# Side-chain replacements in a minibinder against a GntR family regulator

The target is a GntR family transcriptional regulator from Pseudonocardiaceae.

Target sequence: MQLSPSAGHPYRAIADQLIGEIRAGRLKPDEQLQSVRELAKRFGVTVATAQRAVAQLVTDGYVTSVPGLGSFVRELPAAEPDDQGLADQVRELRSEIVALRERIDGAEQEQAAALRAGLDAVHERLAQVEEAQRGAS

Starting binder sequence: SIRRELERELRQTRAFLREVRRIIREIERGIDSVPEQFRGELRDLRRRALRLEAVLEEIEREVEEDLRRV

Backbone model:
Amino acid sequence: MQLSPSAGHPYRAIADQLIGEIRAGRLKPDEQLQSVRELAKRFGVTVATAQRAVAQLVTDGYVTSVPGLGSFVRELPAAEPDDQGLADQVRELRSEIVALRERIDGAEQEQAAALRAGLDAVHERLAQVEEAQRGAS
Amino acid sequence: SIRRELERELRQTRAFLREVRRIIREIERGIDSVPEQFRGELRDLRRRALRLEAVLEEIEREVEEDLRRV
Repeated sequence: MQLSPSAGHPYRAIADQLIGEIRAGRLKPDEQLQSVRELAKRFGVTVATAQRAVAQLVTDGYVTSVPGLGSFVRELPAAEPDDQGLADQVRELRSEIVALRERIDGAEQEQAAALRAGLDAVHERLAQVEEAQRGAS
Repeated sequence: SIRRELERELRQTRAFLREVRRIIREIERGIDSVPEQFRGELRDLRRRALRLEAVLEEIEREVEEDLRRV
């Protein structure tokens, strides 16, 4: 195993390699990451360096550590502009449909019913006036 | 006065009809441009808005008839 030359620390090169594998789908969500000892052997580094690389992945949100069980790949962060842009459009459209439904719900239950009730009251008064006029003529 | 009350009802009914018709036009403009998963819901909302329009048109007609009597 060869690490790319790095201007930074070896643990960052290892973290970047693992991020690349997660993004490429070779490490899938909920998959268990290699142990710190296995990573140290794989990359030719100390266990301390490999542990720091895994800690960086946890900090960056690519991996979660489960005591007693190991480290597990989390879902990829939303990183693709095209995919995130489409997801945002779908979310916004859903919000617009919900708002539209709420306008219709309110209209059906409060405004139309109030208009009908008001008109019914006027009709009752009109009928009473008409009865009084017939009795008077 | 009954005539004044009917005139108020007519104005309110007509204002509400304008809003419901605007809602129907918004749905109709958007329904072919949204992903298929939303079209069923928009068709259902359109159906509800059209029913509401029909109720309001009946109310409008009744008020107009009553105004001719008074």

Every structure and binding effect described here is computed rather than measured.

## E41->W and I59->Y

The starting design is the first template, the sequence from which mutants are made. In its second helix, E41 lies against target I97 and I59 against target R116, and both become large aromatics. Per the model, this pair probably impairs recognition of the target severely.

No reliable binding geometry emerges, so the new contacts are unknown. The rings may be too bulky for these sites. Neither replacement is kept.

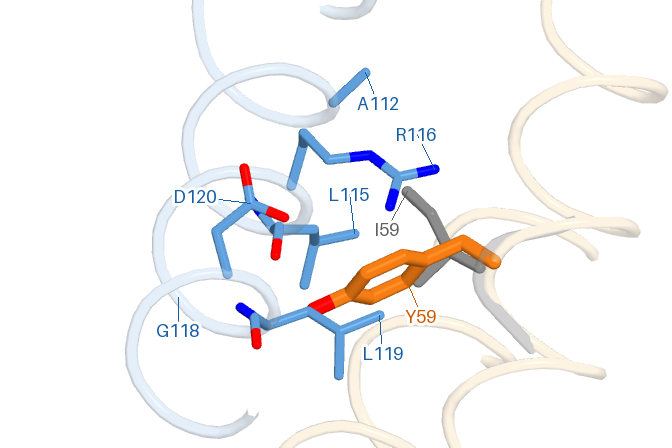
I59->Y is overlaid on the template's pose near target A112, R116 and L119, with the old side chain gray, the new one orange and target residues blue. Throughout, dashed lines are the polar contacts of just the one model drawn; the text follows the consensus of the predictions, so the two can differ.

## E62->L and D66->T

Binder E62 forms a salt bridge with target R116 and touches L119 and H123, while binder D66 hydrogen-bonds to that same histidine. When E62->L and D66->T are applied, contact with the target is expected to weaken greatly.

The model cannot place this mutant with confidence. Removing both carboxylates plausibly costs this end of the helix its polar attachments. The template stands.

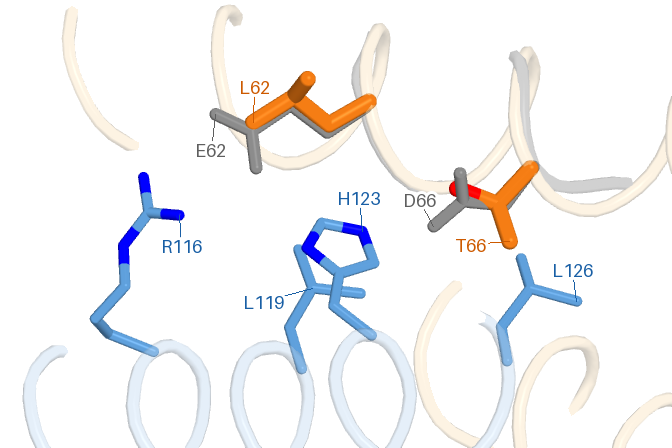
E62->L and D66->T are overlaid on the template's pose beside target R116, L119, H123 and L126.

## E5->R and F38->V

Binder E5, in the first helix, pairs with target R125, and binder F38, in the second, rests on target V90, L93, R94 and I97. Relative to the template, the mutant with E5->R and F38->V is predicted to bind far worse.

Its position on the target is uncertain. Either change could be responsible: arginine brings like charges together, and valine covers much less surface than a phenyl ring. Both are discarded.

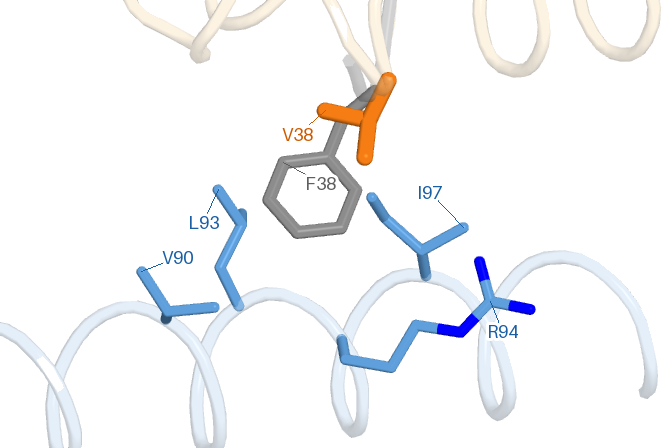
F38->V is overlaid on the template's pose among target V90, L93, R94 and I97.

## F38->Y and E41->T

Here binder F38, on the target patch from V90 to I97, gains a hydroxyl, and binder E41, beside target I97, becomes threonine. Per the model, the combination probably impairs recognition of the target.

No dependable complex is predicted. The hydroxyl may suit a largely nonpolar patch poorly, or the β-branched threonine may destabilize the helix. The template is unchanged.

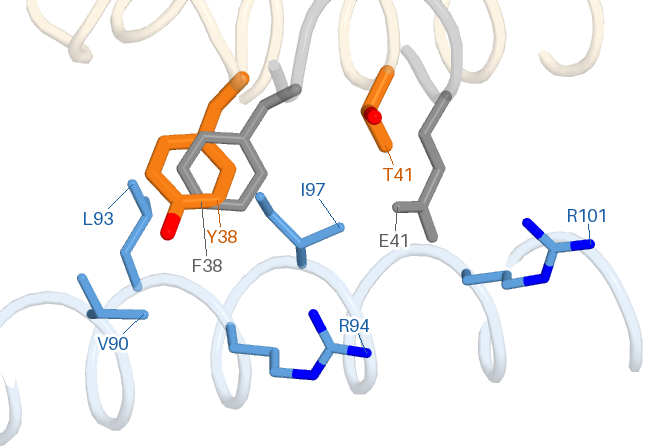
F38->Y and E41->T appear with target V90, L93, R94, I97 and R101.

## R48->F and L52->H

Midway along the second helix, binder R48 touches target I104 and forms salt bridges with D105 and E108. Binder L52 meets target A107 and E108. When R48->F and L52->H are applied, modelled contact with the target should weaken sharply.

The new contacts cannot be assigned. Two rigid rings, one of them polar, may fit badly where more flexible chains lay, but their effects cannot be separated. Neither is retained.

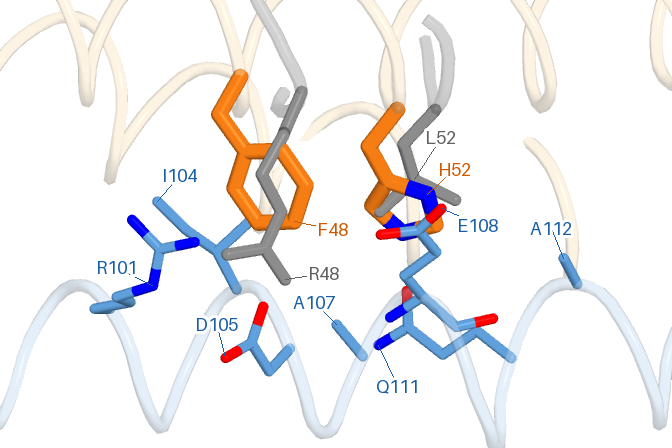
R48->F and L52->H are shown with target I104, D105, A107 and E108.

## L56->F and E62->M

Binder L56 only grazes target L115, whereas binder E62 pairs with target R116 and contacts L119 and H123. Relative to the template, the mutant with L56->F and E62->M is predicted to bind worse.

The model settles on no clear arrangement. Methionine, like leucine before it, cannot form the salt bridge, although crowding by the new phenylalanine is also possible. The template remains.

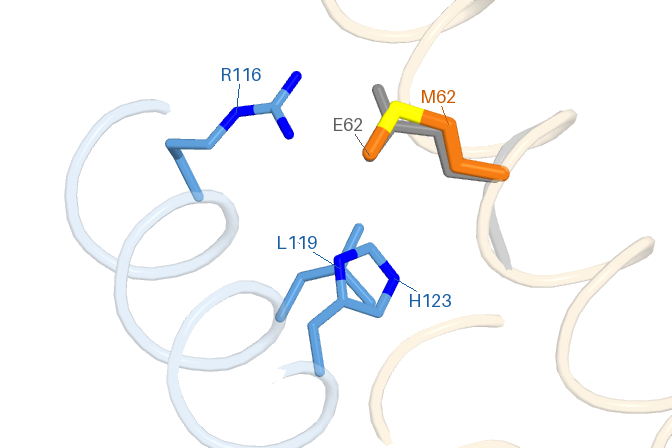
E62->M is superimposed on the template's pose near target R116, L119 and H123.

## E41->Q and L45->F

Binder E41, next to target I97, loses its charge, and binder L45, which lies on target R101 and I104, becomes aromatic. Per the model, these replacements probably impair recognition greatly.

There is no trustworthy structure to inspect. Glutamine is close to glutamate in shape, but phenylalanine may overfill a space suited to leucine. Both replacements are dropped.

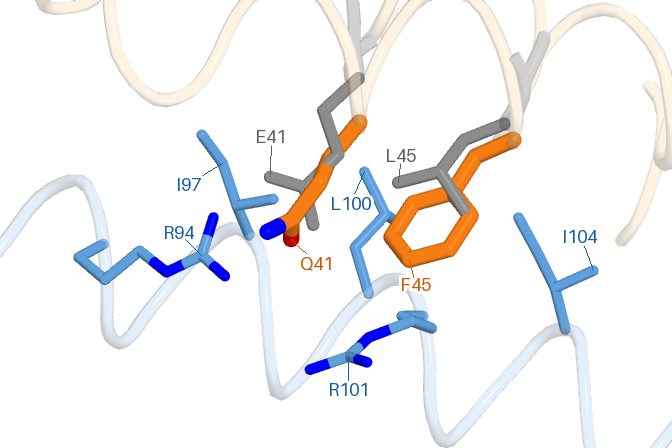
L45->F and E41->Q are overlaid on the template's pose by target I97, L100, R101 and I104.

## E9->W and L45->R

Binder E9 sits over target G118, and binder L45 over target R101 and I104. When E9->W and L45->R are applied, contact with the target is expected to weaken greatly.

The bound arrangement is unresolved. An arginine at position 45 would face a positive charge and a hydrophobic side chain, both poor partners, and tryptophan may be too large at position 9. The template is kept.

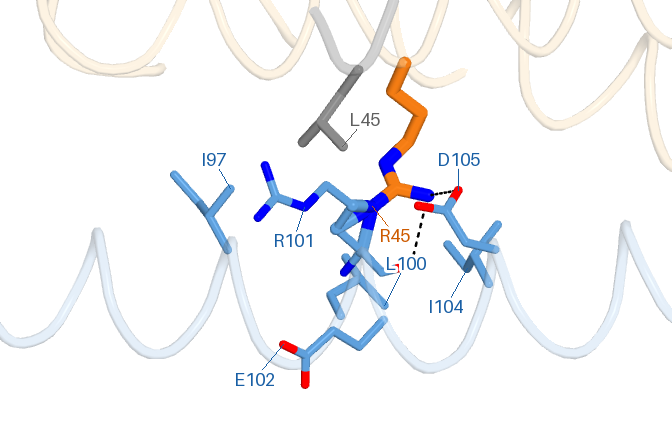
L45->R is shown among target I97, L100, R101, I104 and D105.

## E9->L and V63->I

Binder E9, over target G118, now becomes leucine, while binder V63, against target L119, grows by one carbon to isoleucine. Relative to the template, this mutant is predicted to bind better.

Binder L9 reaches both G118 and L119 of the target, and binder I63 also touches L119. Binder E5 trades its salt bridge with target R125 for contact with V122. Glycine leaves room for a neighboring side chain, and the two aliphatic replacements plausibly bury this nonpolar patch more fully. Both enter the new template.

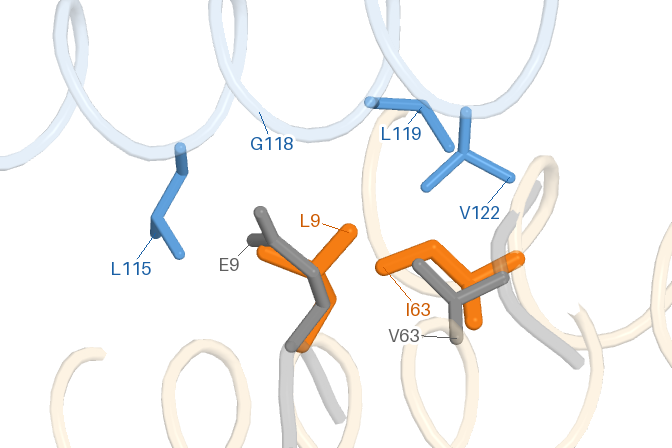
E9->L and V63->I appear with target L115, G118, L119 and V122.

## L6->K and E26->D

In the first helix, binder L6 contacts target V122, and binder E26 forms a salt bridge with target R103. Per the model, L6->K with E26->D probably impairs recognition severely.

The mutant has no reliable placement. Lysine would bring charge to a hydrophobic contact, and the shorter aspartate may reach the arginine less easily. Neither is carried forward.

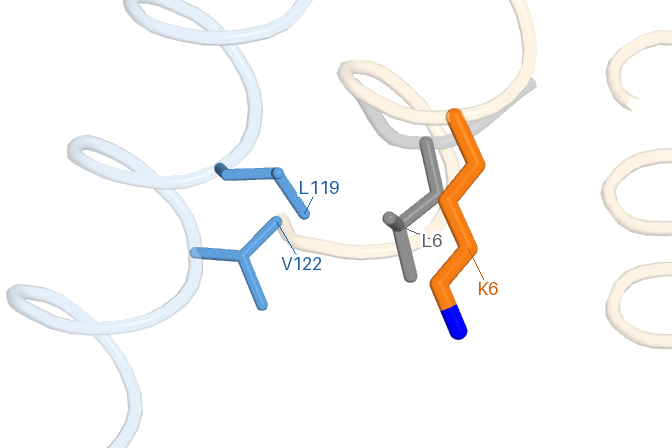
L6->K is shown beside target L119 and V122.

## L6->K and P35->L

The same replacement of binder L6, against target V122, is now combined with one at binder P35, a loop residue that just brushes target L93. When L6->K and P35->L are applied, modelled contact with the target should weaken sharply.

Again the geometry is uncertain. The shared lysine suggests that charge is unwelcome at position 6, though losing proline could also loosen the loop. The template stands.

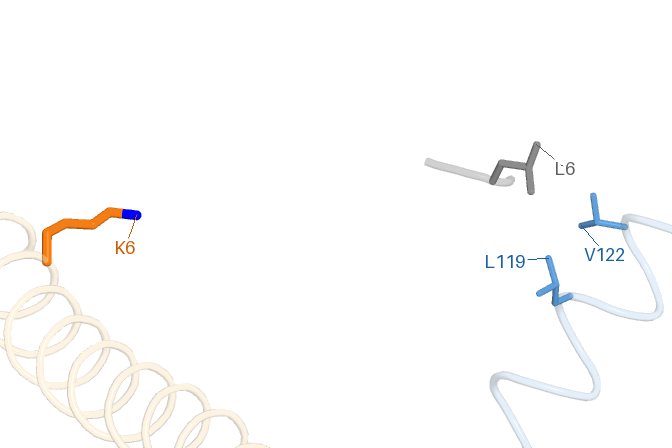
L6->K is overlaid on the template's pose next to target L119 and V122.

## R29->A and E64->L

Binder R29, in the first helix, and E64, in the second, have no consistent contact with the target. Relative to the template, the mutant with R29->A and E64->L is expected to bind about the same.

Neither new residue engages the target, which likely explains why such large chemical changes matter so little. The mutant is not adopted.

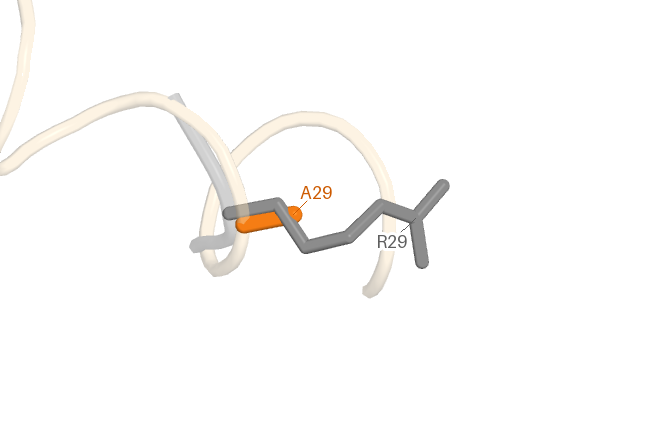
R29->A is shown with no target residue near enough to draw.

## L52->T and D66->L

Binder L52 lies against target A107 and E108, and binder D66 hydrogen-bonds to target H123. Per the model, L52->T with D66->L probably impairs recognition greatly.

No convincing complex results. Threonine offers less nonpolar surface than leucine, and a leucine side chain cannot hydrogen-bond, so either site could suffer. The template is unchanged.

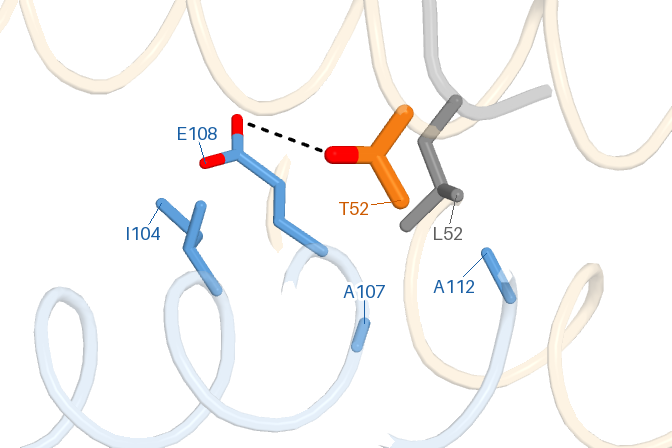
L52->T appears with target I104, A107, E108 and A112.

## E41->M and R48->M

Binder E41 touches target I97, while binder R48 touches target I104 and pairs with D105 and E108. When both are replaced by methionine, contact with the target is expected to persist essentially unchanged.

Binder M41 still meets target I97, and binder M48 lies on target R101 and I104 without the salt bridges. Binder I27 and L45 gain contact with target L100, while binder I23 and L52 lose target R103 and A107, respectively. Flexible nonpolar packing seems able to substitute for the charged interactions. With no clear gain, the template stays.

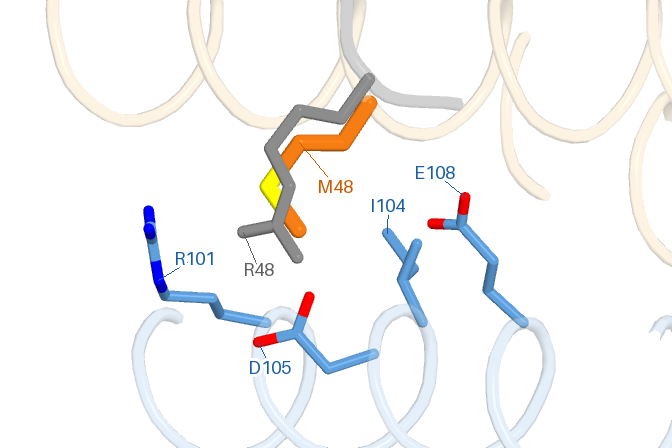
R48->M is shown with target R101, I104, D105 and E108.

## L9->Y and I63->T

Binder L9 covers target G118 and L119, and binder I63 also meets L119. Relative to the template, the mutant with L9->Y and I63->T is predicted to bind worse.

Binder Y9 touches target L115, G118 and V122 but misses L119, which binder T63 scarcely reaches and binder E62 no longer contacts. Binder E5, Q12 and R69 gain contacts with target R125, L115 and L126, respectively. These apparently fail to compensate for uncovering L119, and the pair is rejected.

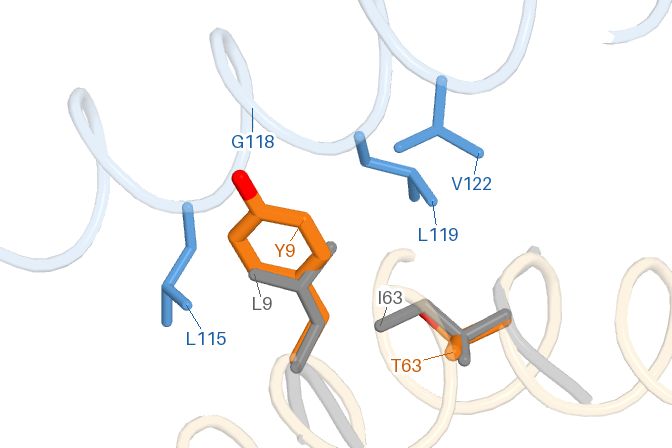
L9->Y and I63->T appear near target L115, G118, L119 and V122, with the template overlaid on the mutant's pose.

## F16->L and R29->A

Binder F16, midway along the first helix, contacts target A107, Q111, A112 and L115, whereas binder R29 has no lasting partner on the target. Per the model, F16->L with R29->A probably enhances recognition greatly.

Binder L16 keeps all those contacts except L115, binder A29 makes no steady contact, and binder L56 now meets target A112. The smaller leucine may let the helices settle together more snugly, but these modest shifts do not fully explain so large a gain. R29->A was earlier part of a neutral pair, yet neither replacement is tested alone. Both join the template.

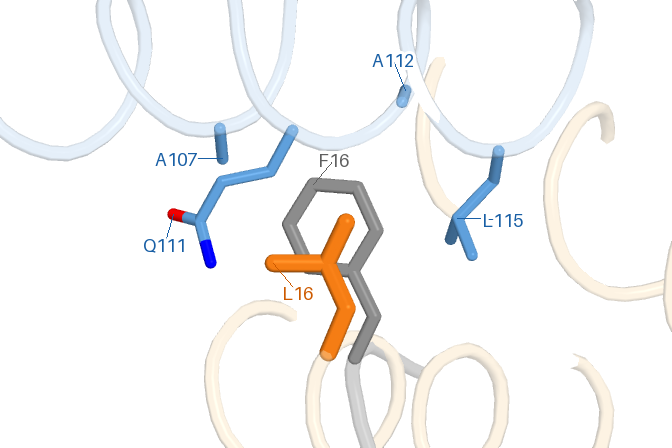
F16->L is shown among target A107, Q111, A112 and L115.

## E5->R and I27->V

In this template, binder E5 again forms a salt bridge with target R125, and binder I27 makes only glancing contact with target L100. When E5->R and I27->V are applied, modelled contact with the target should weaken greatly.

Binder R5 touches target V122 but lies close to the positive R125. Binder V27 and E26 both contact target L100. Repulsion between the arginines is a plausible cause, consistent with the earlier mutant containing E5->R. Neither replacement is kept.

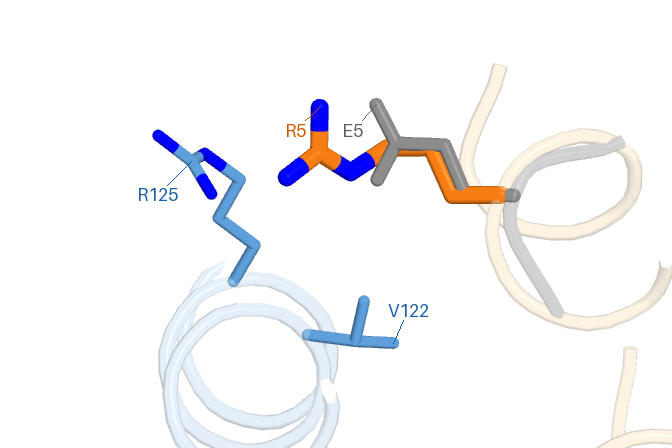
E5->R appears beside target V122 and R125.

## L6->N and E26->M

Binder L6 rests on target V122, and binder E26 pairs with target R103. Relative to the template, the mutant with L6->N and E26->M is predicted to bind far worse.

The model finds no dependable placement. A hydrophobic contact turns polar while a salt bridge loses its acid, and either could account for the result. The template stands.

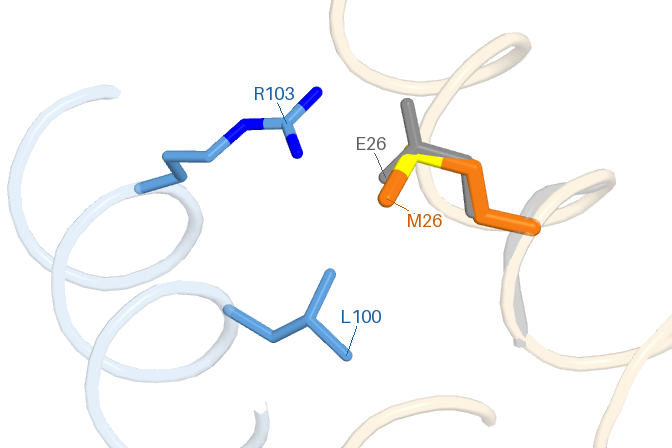
E26->M is overlaid on the template's pose near target L100 and R103.

## E9->L, F16->L, R29->A and V63->I together

The best design carries these four replacements and is predicted to bind far better than the starting design, with a confidently modelled interface.

Final binder sequence: SIRRELERLLRQTRALLREVRRIIREIEAGIDSVPEQFRGELRDLRRRALRLEAVLEEIEREIEEDLRRV

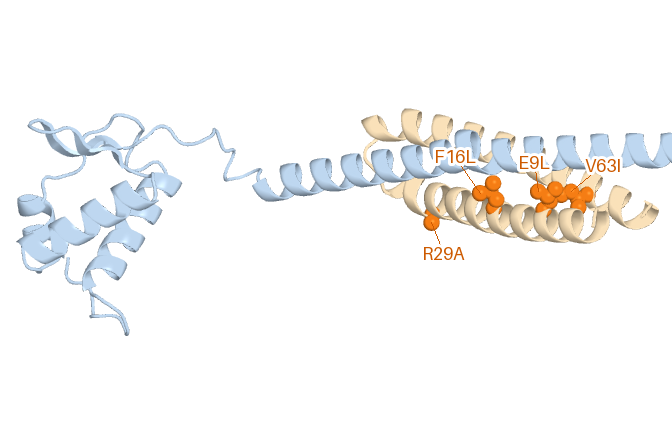
The whole final complex shows the target in pale blue and the binder in pale orange, with the side chains changed from the start as orange spheres.

## What the target asks of a binder

The predictions favor two binder helices that lay a mostly aliphatic strip along the helical target. Binder L9 and I63 cover target L119, binder L6 meets target V122, and binder L16, L52 and L56 gather around target A107 and A112. Binder L45 lies on target R101 and I104, and the ring of binder F38 spans target L93, R94 and I97.

Acidic side chains border this strip: binder E5 faces target R125, binder E19 and E26 face R103, binder E62 faces R116, and binder D66 hydrogen-bonds to H123. Not every charge appears necessary, since binder positions 41 and 48 together accept methionine, and positions 29 and 64 tolerate substantial change.

Because the replacements come in pairs, rules for single positions remain inferences. With that caution, the predictions argue against polar or charged residues at binder positions 6, 45, 52 and 63, against a positive charge at position 5, and against losing the acids at 62 and 66. They favor keeping F38 and E26 and filling nonpolar sites with leucine or isoleucine, since every mutant that introduces a new aromatic residue is predicted to bind worse.